# Side chains at the interface of a minibinder and eIF3 subunit K

The starting design is a helical minibinder of 82 residues, set against a mostly helical patch of eukaryotic translation initiation factor 3 subunit K from a flowering plant.

Target sequence: MSTQIVARILVKALMAMPAPDFSLCLFLIPERVQMEEQFKTLIVLSHYLETARFRQFWDEAAKNRSIVEVVPGFEQAIQNYAIHVLSLTYQKVPRTVLAEAINIEGLSLDKFLEHQVANFGWVIEKGHGRGQLIALPRSEFNQPELKKNTSDSIPLDHITRIFPILG

Starting design: SLPPDIRLLIGLAARMMYVAFNPKFSEERRRRAARLMTYFSEEVKEVEEFGNAIKKFFQKSAKKASPSARKVIEENISIIEN

Folding the sequences together gives this model.
Amino acid sequence: MSTQIVARILVKALMAMPAPDFSLCLFLIPERVQMEEQFKTLIVLSHYLETARFRQFWDEAAKNRSIVEVVPGFEQAIQNYAIHVLSLTYQKVPRTVLAEAINIEGLSLDKFLEHQVANFGWVIEKGHGRGQLIALPRSEFNQPELKKNTSDSIPLDHITRIFPILG
Amino acid sequence: SLPPDIRLLIGLAARMMYVAFNPKFSEERRRRAARLMTYFSEEVKEVEEFGNAIKKFFQKSAKKASPSARKVIEENISIIEN
């Protein structure tokens, strides 16, 4: 049915975050279609992502697997977005904050961190396990924009080039 | 006389093209709309009835389009055909 096509497009648009593809899709879709429950769920999920409420996002996505799992790579795309948001928010991310944001914990998180340290310039600062701090690589895009009172911002095209999940 | 599903999809395609090809929208917004056209074409090709209807609509639209818009429309026709 045509609503399944709309749903898959909206899920792909969520995977494009931080690109504003999802809000553009809502602008283009008739309001009556947006009132259906599956689309209300996707709108709620977009809201959690836009406000960096990652625990709430993962809880809601888990309740609605049939809606979000229609597009392969969804989990990985959201994890990449969450890491991007954390890199703009923290100089050093607490382990517990990272675990919530990417929905990985325990030994799986240890393996993920080892991979990121080995390959992507992540630095783990020592502490007790729950007290670890993770330094994410800084991007040249973040430094000038974060220090200003002006409206200067990182262009969305540069952000989408950093996250080529859709290409 | 069009089935409701086909009418919805044609309307969505028309709105995507309006944004993608109207210079009143920013280059970024036009580029995003064109990307949504690609997603849309990939989805409609999976259902033969929908793919055929949208391809016909795109072919008709391409005849009236500027050269740059026609190129984008023809890329999407190619997606549906493959």

The binder's first helix touches target S2 and I5 at one end and target L28, P30 and V33 further along the chain. Its second helix covers target I5, I9, L24 and C25 and forms salt bridges with target R8, K12 and D21. Its third helix reaches target M1 and I5. Structures and outcomes here are computed, not measured, with each change judged by how a prediction rates the interface.

1. Binder L36, in the second helix, rests against target L24 and C25, so what does L36→Q do? Computed binding goes down sharply, and the variant has no reliable placement on the target. Glutamine is similar in size, but its polar amide probably suits this nonpolar patch poorly.

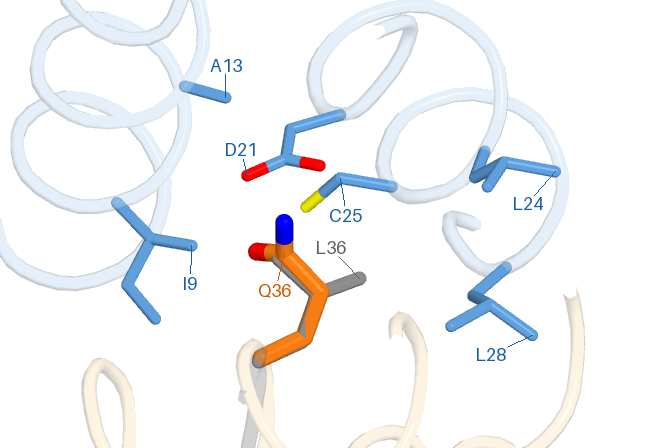
L36→Q near target L24, C25 and L28, with the old side chain gray, the new one orange and target residues blue. In every panel, a dashed line is a polar contact in that particular model; the text counts only contacts that most of the models share.

2. What about V44→Y, where the binder's second helix meets target I5? This brings a large drop in computed binding and leaves the binding arrangement uncertain. A tyrosine ring may need more room than the compact valine occupies.

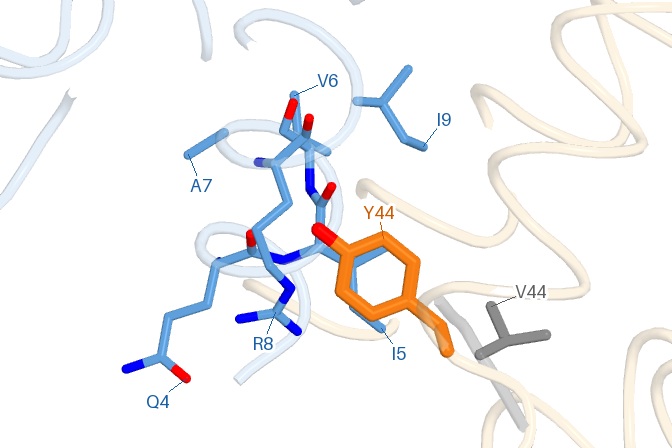
V44→Y overlaid on the earlier pose, near target I5, R8 and I9.

3. Binder E43 touches target I5 and R8 and forms salt bridges with target R8 and K12. How does E43→F fare? Computed binding falls steeply, with no dependable complex predicted. Phenylalanine cannot pair with either positive charge, which is a likely cause.

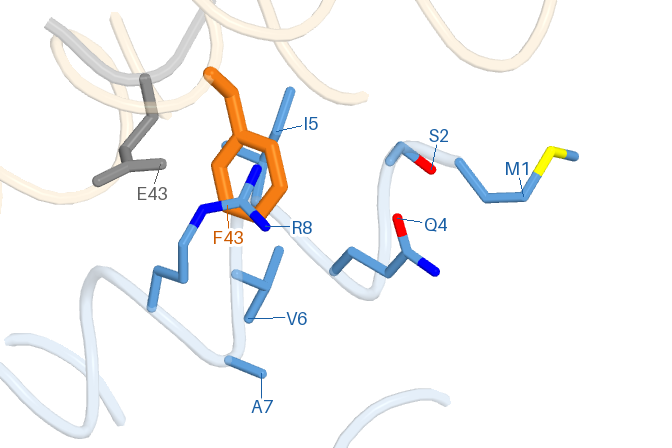
E43→F overlaid on the earlier pose, near target I5 and R8.

4. In the first helix, binder R15 lies against target L28 and hydrogen bonds to its backbone. What follows from R15→H? Computed binding goes far down, and the binder's position becomes unclear. Histidine can donate a hydrogen bond, but may be too short to deliver this one.

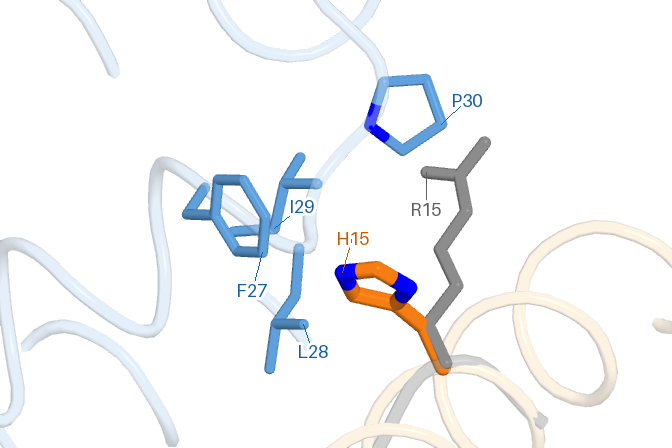
R15→H overlaid on the earlier pose, beside target F27, L28, I29 and P30.

5. And if the same arginine, with its hold on target L28, undergoes R15→D? Again computed binding drops heavily, and no trustworthy pose emerges. Aspartate is short and cannot normally donate to a backbone carbonyl. Both replacements suggest that arginine's reach, and perhaps its charge, matters.

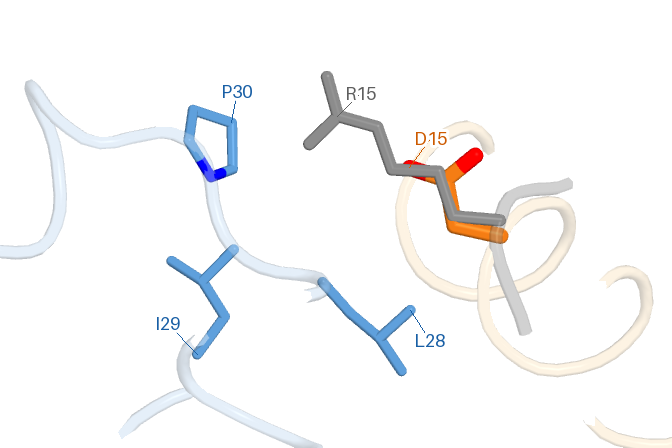
R15→D overlaid on the earlier pose, beside target L28, I29 and P30.

6. Binder R32 touches target A19 and pairs with target D21, while binder A33 only grazes target L24. What do R32→K and A33→M do together? Computed binding goes down, and the fit is unresolved. Lysine keeps the charge with different geometry and methionine adds bulk, but their effects cannot be separated.

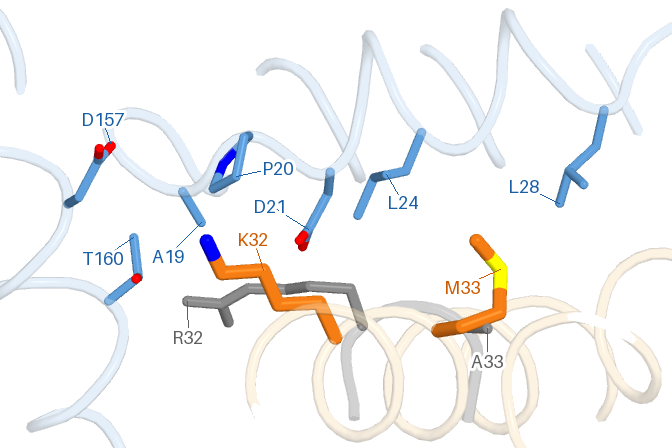
R32→K and A33→M near target A19, P20, D21 and L24.

7. What happens with R35→W and V44→L, where the binder's arginine pairs with target D21 and its valine meets target I5? The loss of computed binding is large, with no credible arrangement to inspect. The missing positive charge could be responsible, as could extra bulk at either position.

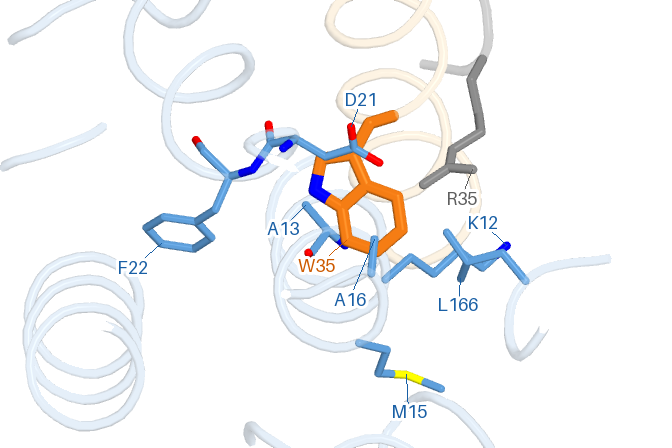
R35→W overlaid on the earlier pose, near target K12, A16 and D21.

8. Binder F40 sits against target I9 in the middle of the interface. Which way does F40→W move things? Computed binding goes down a long way, and the prediction cannot place the binder securely. The larger ring system may hold the helices apart.

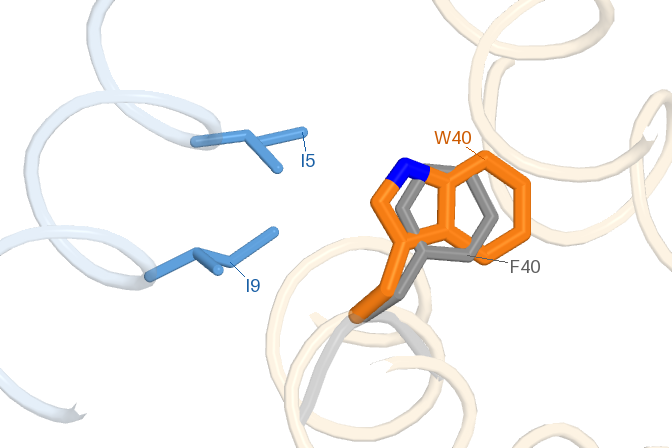
F40→W overlaid on the earlier pose, beside target I5 and I9.

9. Binder E28 and R31, early in the second helix, make no lasting contact with the target. Does reversing both charges, with E28→K and R31→E, matter? Computed binding stays about level, and the pair is not kept. Neither new side chain engages the target steadily, which may explain the indifference, although binder R32 loses its salt bridge to target D21.

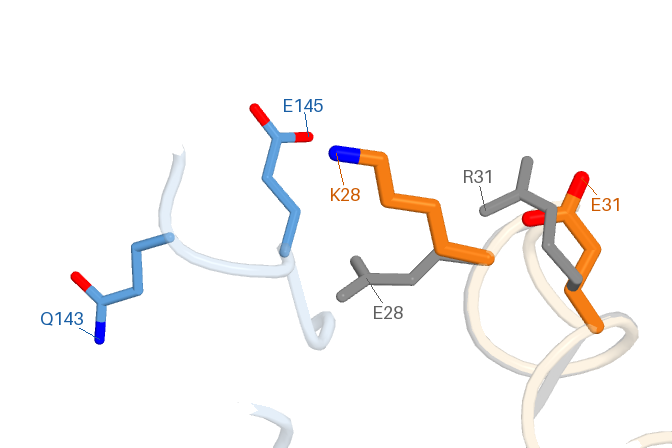
E28→K and R31→E near target Q143 and E145, with the old binder overlaid on the new pose.

10. What does E28→K do alone, at that same unengaged position? Computed binding is essentially unchanged, so the start remains the working design. The lysine reaches target E145, and the bridge from binder R32 to target D21 disappears again. These changes may cancel, or neither may count for much.

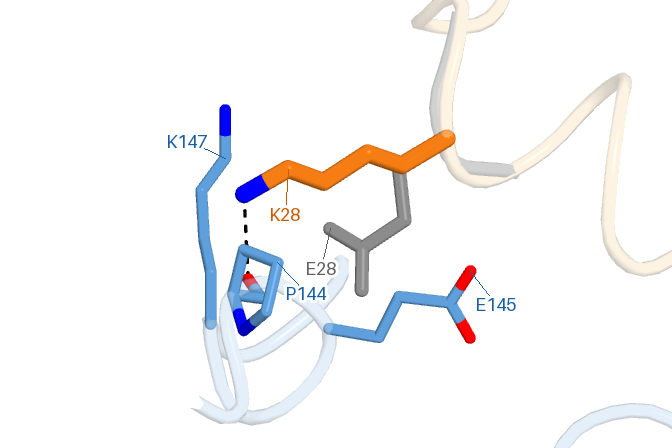
E28→K near target P144, E145 and K147, with the old binder overlaid on the new pose.

11. Near the beginning of the first helix, binder D5 touches target S2 and hydrogen bonds to it. How does D5→Y turn out? It sends computed binding sharply down and leaves the pose in doubt. A small carboxylate probably partners the serine in a way that a long aromatic side chain cannot.

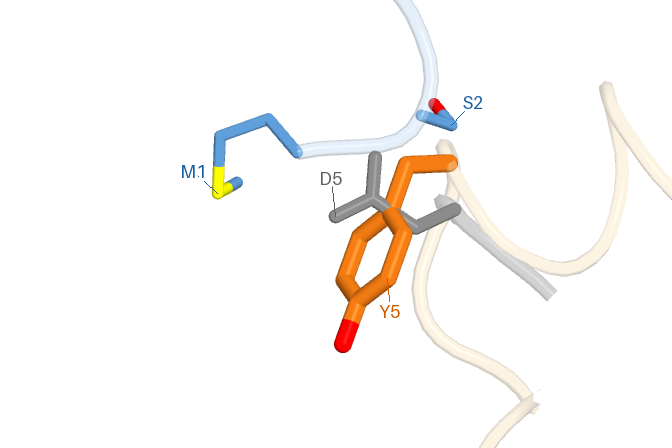
D5→Y overlaid on the earlier pose, beside target M1 and S2.

12. What does F40→L do to the binder position that faces target I9? Computed binding goes up greatly, and this variant becomes the working design. Leucine keeps the I9 contact while the binder shifts, bringing binder Y39 against target A13 and breaking the bridge from binder R32 to target D21. With leucine ahead of phenylalanine, and phenylalanine ahead of tryptophan, a smaller nonpolar group seems to let the helix seat better.

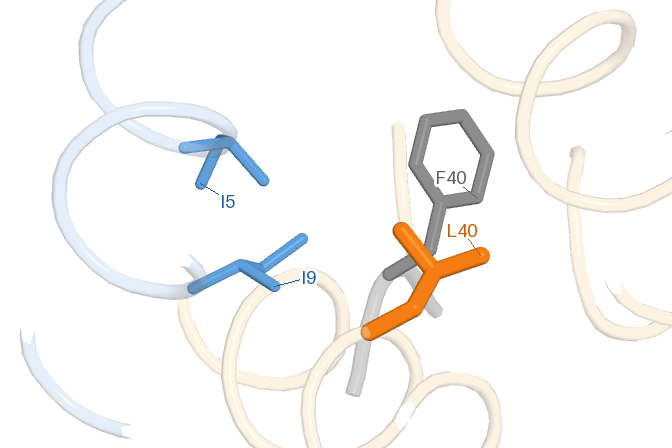
F40→L beside target I5 and I9.

13. Binder L12, in the first helix, leans on target L28, while binder R31 has no steady partner on the target. What comes of L12→Y with R31→H? Computed binding falls far below that of the working design. The tyrosine touches target V6, I9, L28 and I29 and hydrogen bonds to the backbone of target C25, while the histidine stays unengaged. The binder moves, and its Y39 leaves target A13. Tyrosine may gain its contacts at the expense of the overall fit, though it is not tested alone.

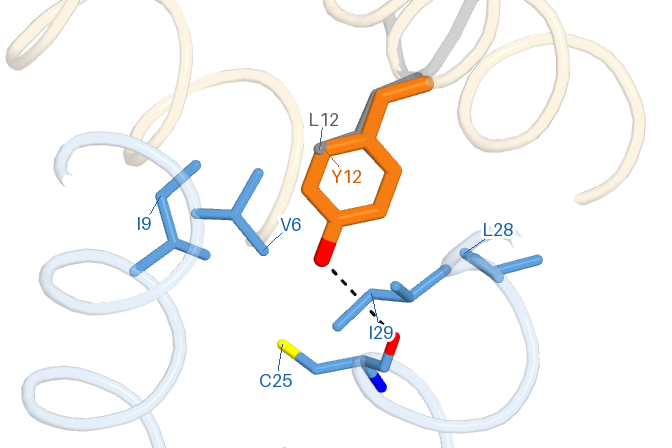
L12→Y among target V6, I9, C25, L28 and I29.

14. Binder L8 covers target P30 and V33, so what is the effect of L8→A? Computed binding drops steeply. Alanine only brushes target S2, and in the shifted pose binder F50 leaves target I5 while binder M37 and L40 meet target F163. Leucine's nonpolar bulk probably helps hold the first helix in place.

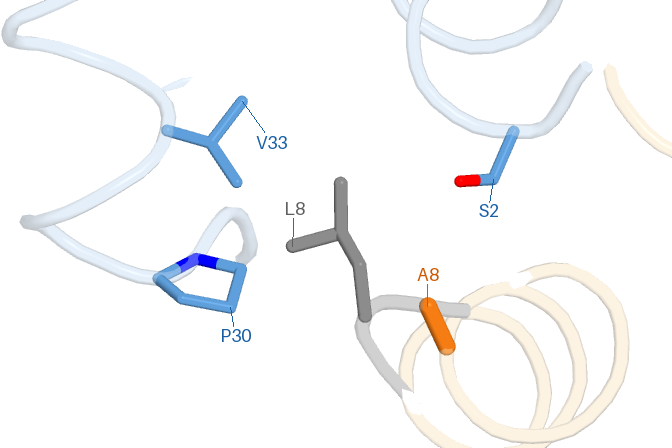
L8→A with target S2, P30 and V33.

15. Binder R29 just skims target L24, and binder F50, in the third helix, contacts target I5. Where do R29→L and F50→I lead? Computed binding goes up, and both join the working design. Leucine now rests on target L24, isoleucine keeps target I5, and a shift brings binder L36 to target D21 while binder Y39 leaves target I9. Better nonpolar cover of L24 is a plausible reason, but neither replacement can be credited alone.

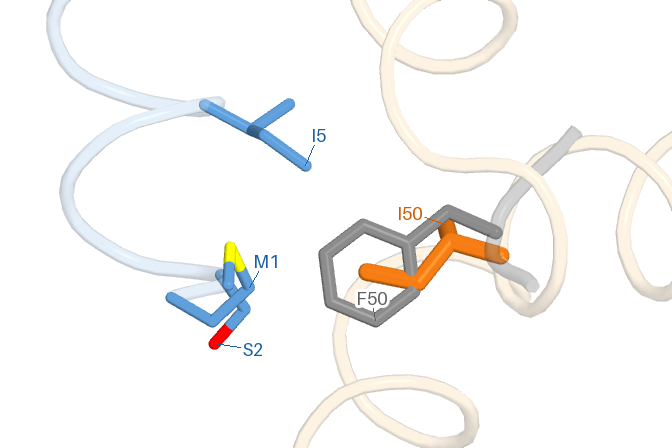
F50→I near target M1, S2 and I5.

16. In the working design, binder R32 lies against target P20 and L24. What does R32→S bring? Computed binding rises, and the serine is kept. It touches target P20 and hydrogen bonds to both the backbone and side chain of target D21. As the pose adjusts, binder E28, Y39 and V47 gain contacts with target P20, I9 and M1, respectively. A short polar group probably allows a closer approach than an arginine that no longer forms its salt bridge.

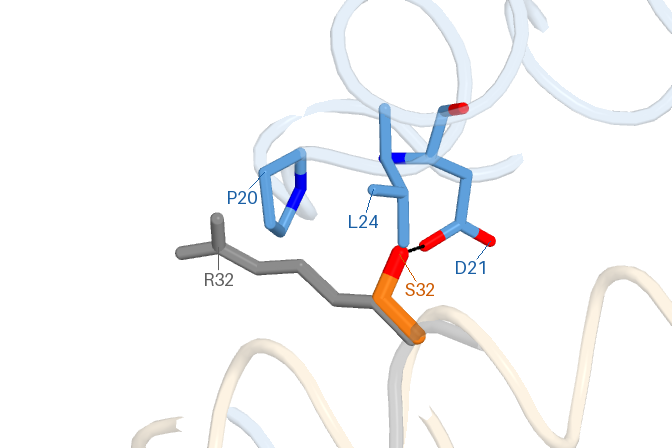
R32→S near target P20, D21 and L24, with the old binder overlaid on the new pose.

The best design of the series carries R29→L, R32→S, F40→L and F50→I. Its computed binding is far above that of the start, and its interface is predicted with confidence.

Final design: SLPPDIRLLIGLAARMMYVAFNPKFSEELRRSAARLMTYLSEEVKEVEEIGNAIKKFFQKSAKKASPSARKVIEENISIIEN

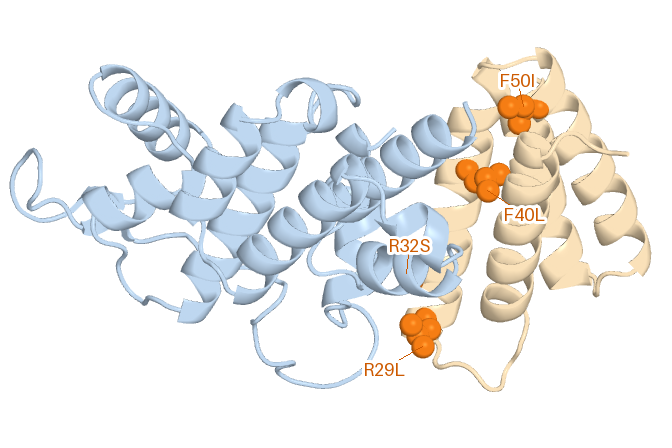
The final complex, with the target pale blue, the binder pale orange and side chains that differ from the start as orange spheres.

What, then, does this target want from a binder? The predictions favor a nonpolar center of moderately sized side chains: binder L40 against target I9, binder L36 against target L24 and C25, and binder L8 over target P30 and V33. Binder L12, L29 and I50 fit that pattern, though the evidence for them comes from paired replacements.

Around that center, the predictions favor polar groups of suitable reach: binder D5 for target S2, the long binder R15 for the backbone of target L28, the short binder S32 for target D21, and the acidic binder E43 for target R8 and K12. Salt bridges from binder R35 to target D21 and binder E42 to target K12 also persist, although neither is tested alone. The predictions disfavor large aromatic groups at binder positions 5, 40, 43 and 44, a polar amide at 36, and shorter side chains at 8 and 15. How well the helices sit appears to matter more than how many target residues one side chain can touch.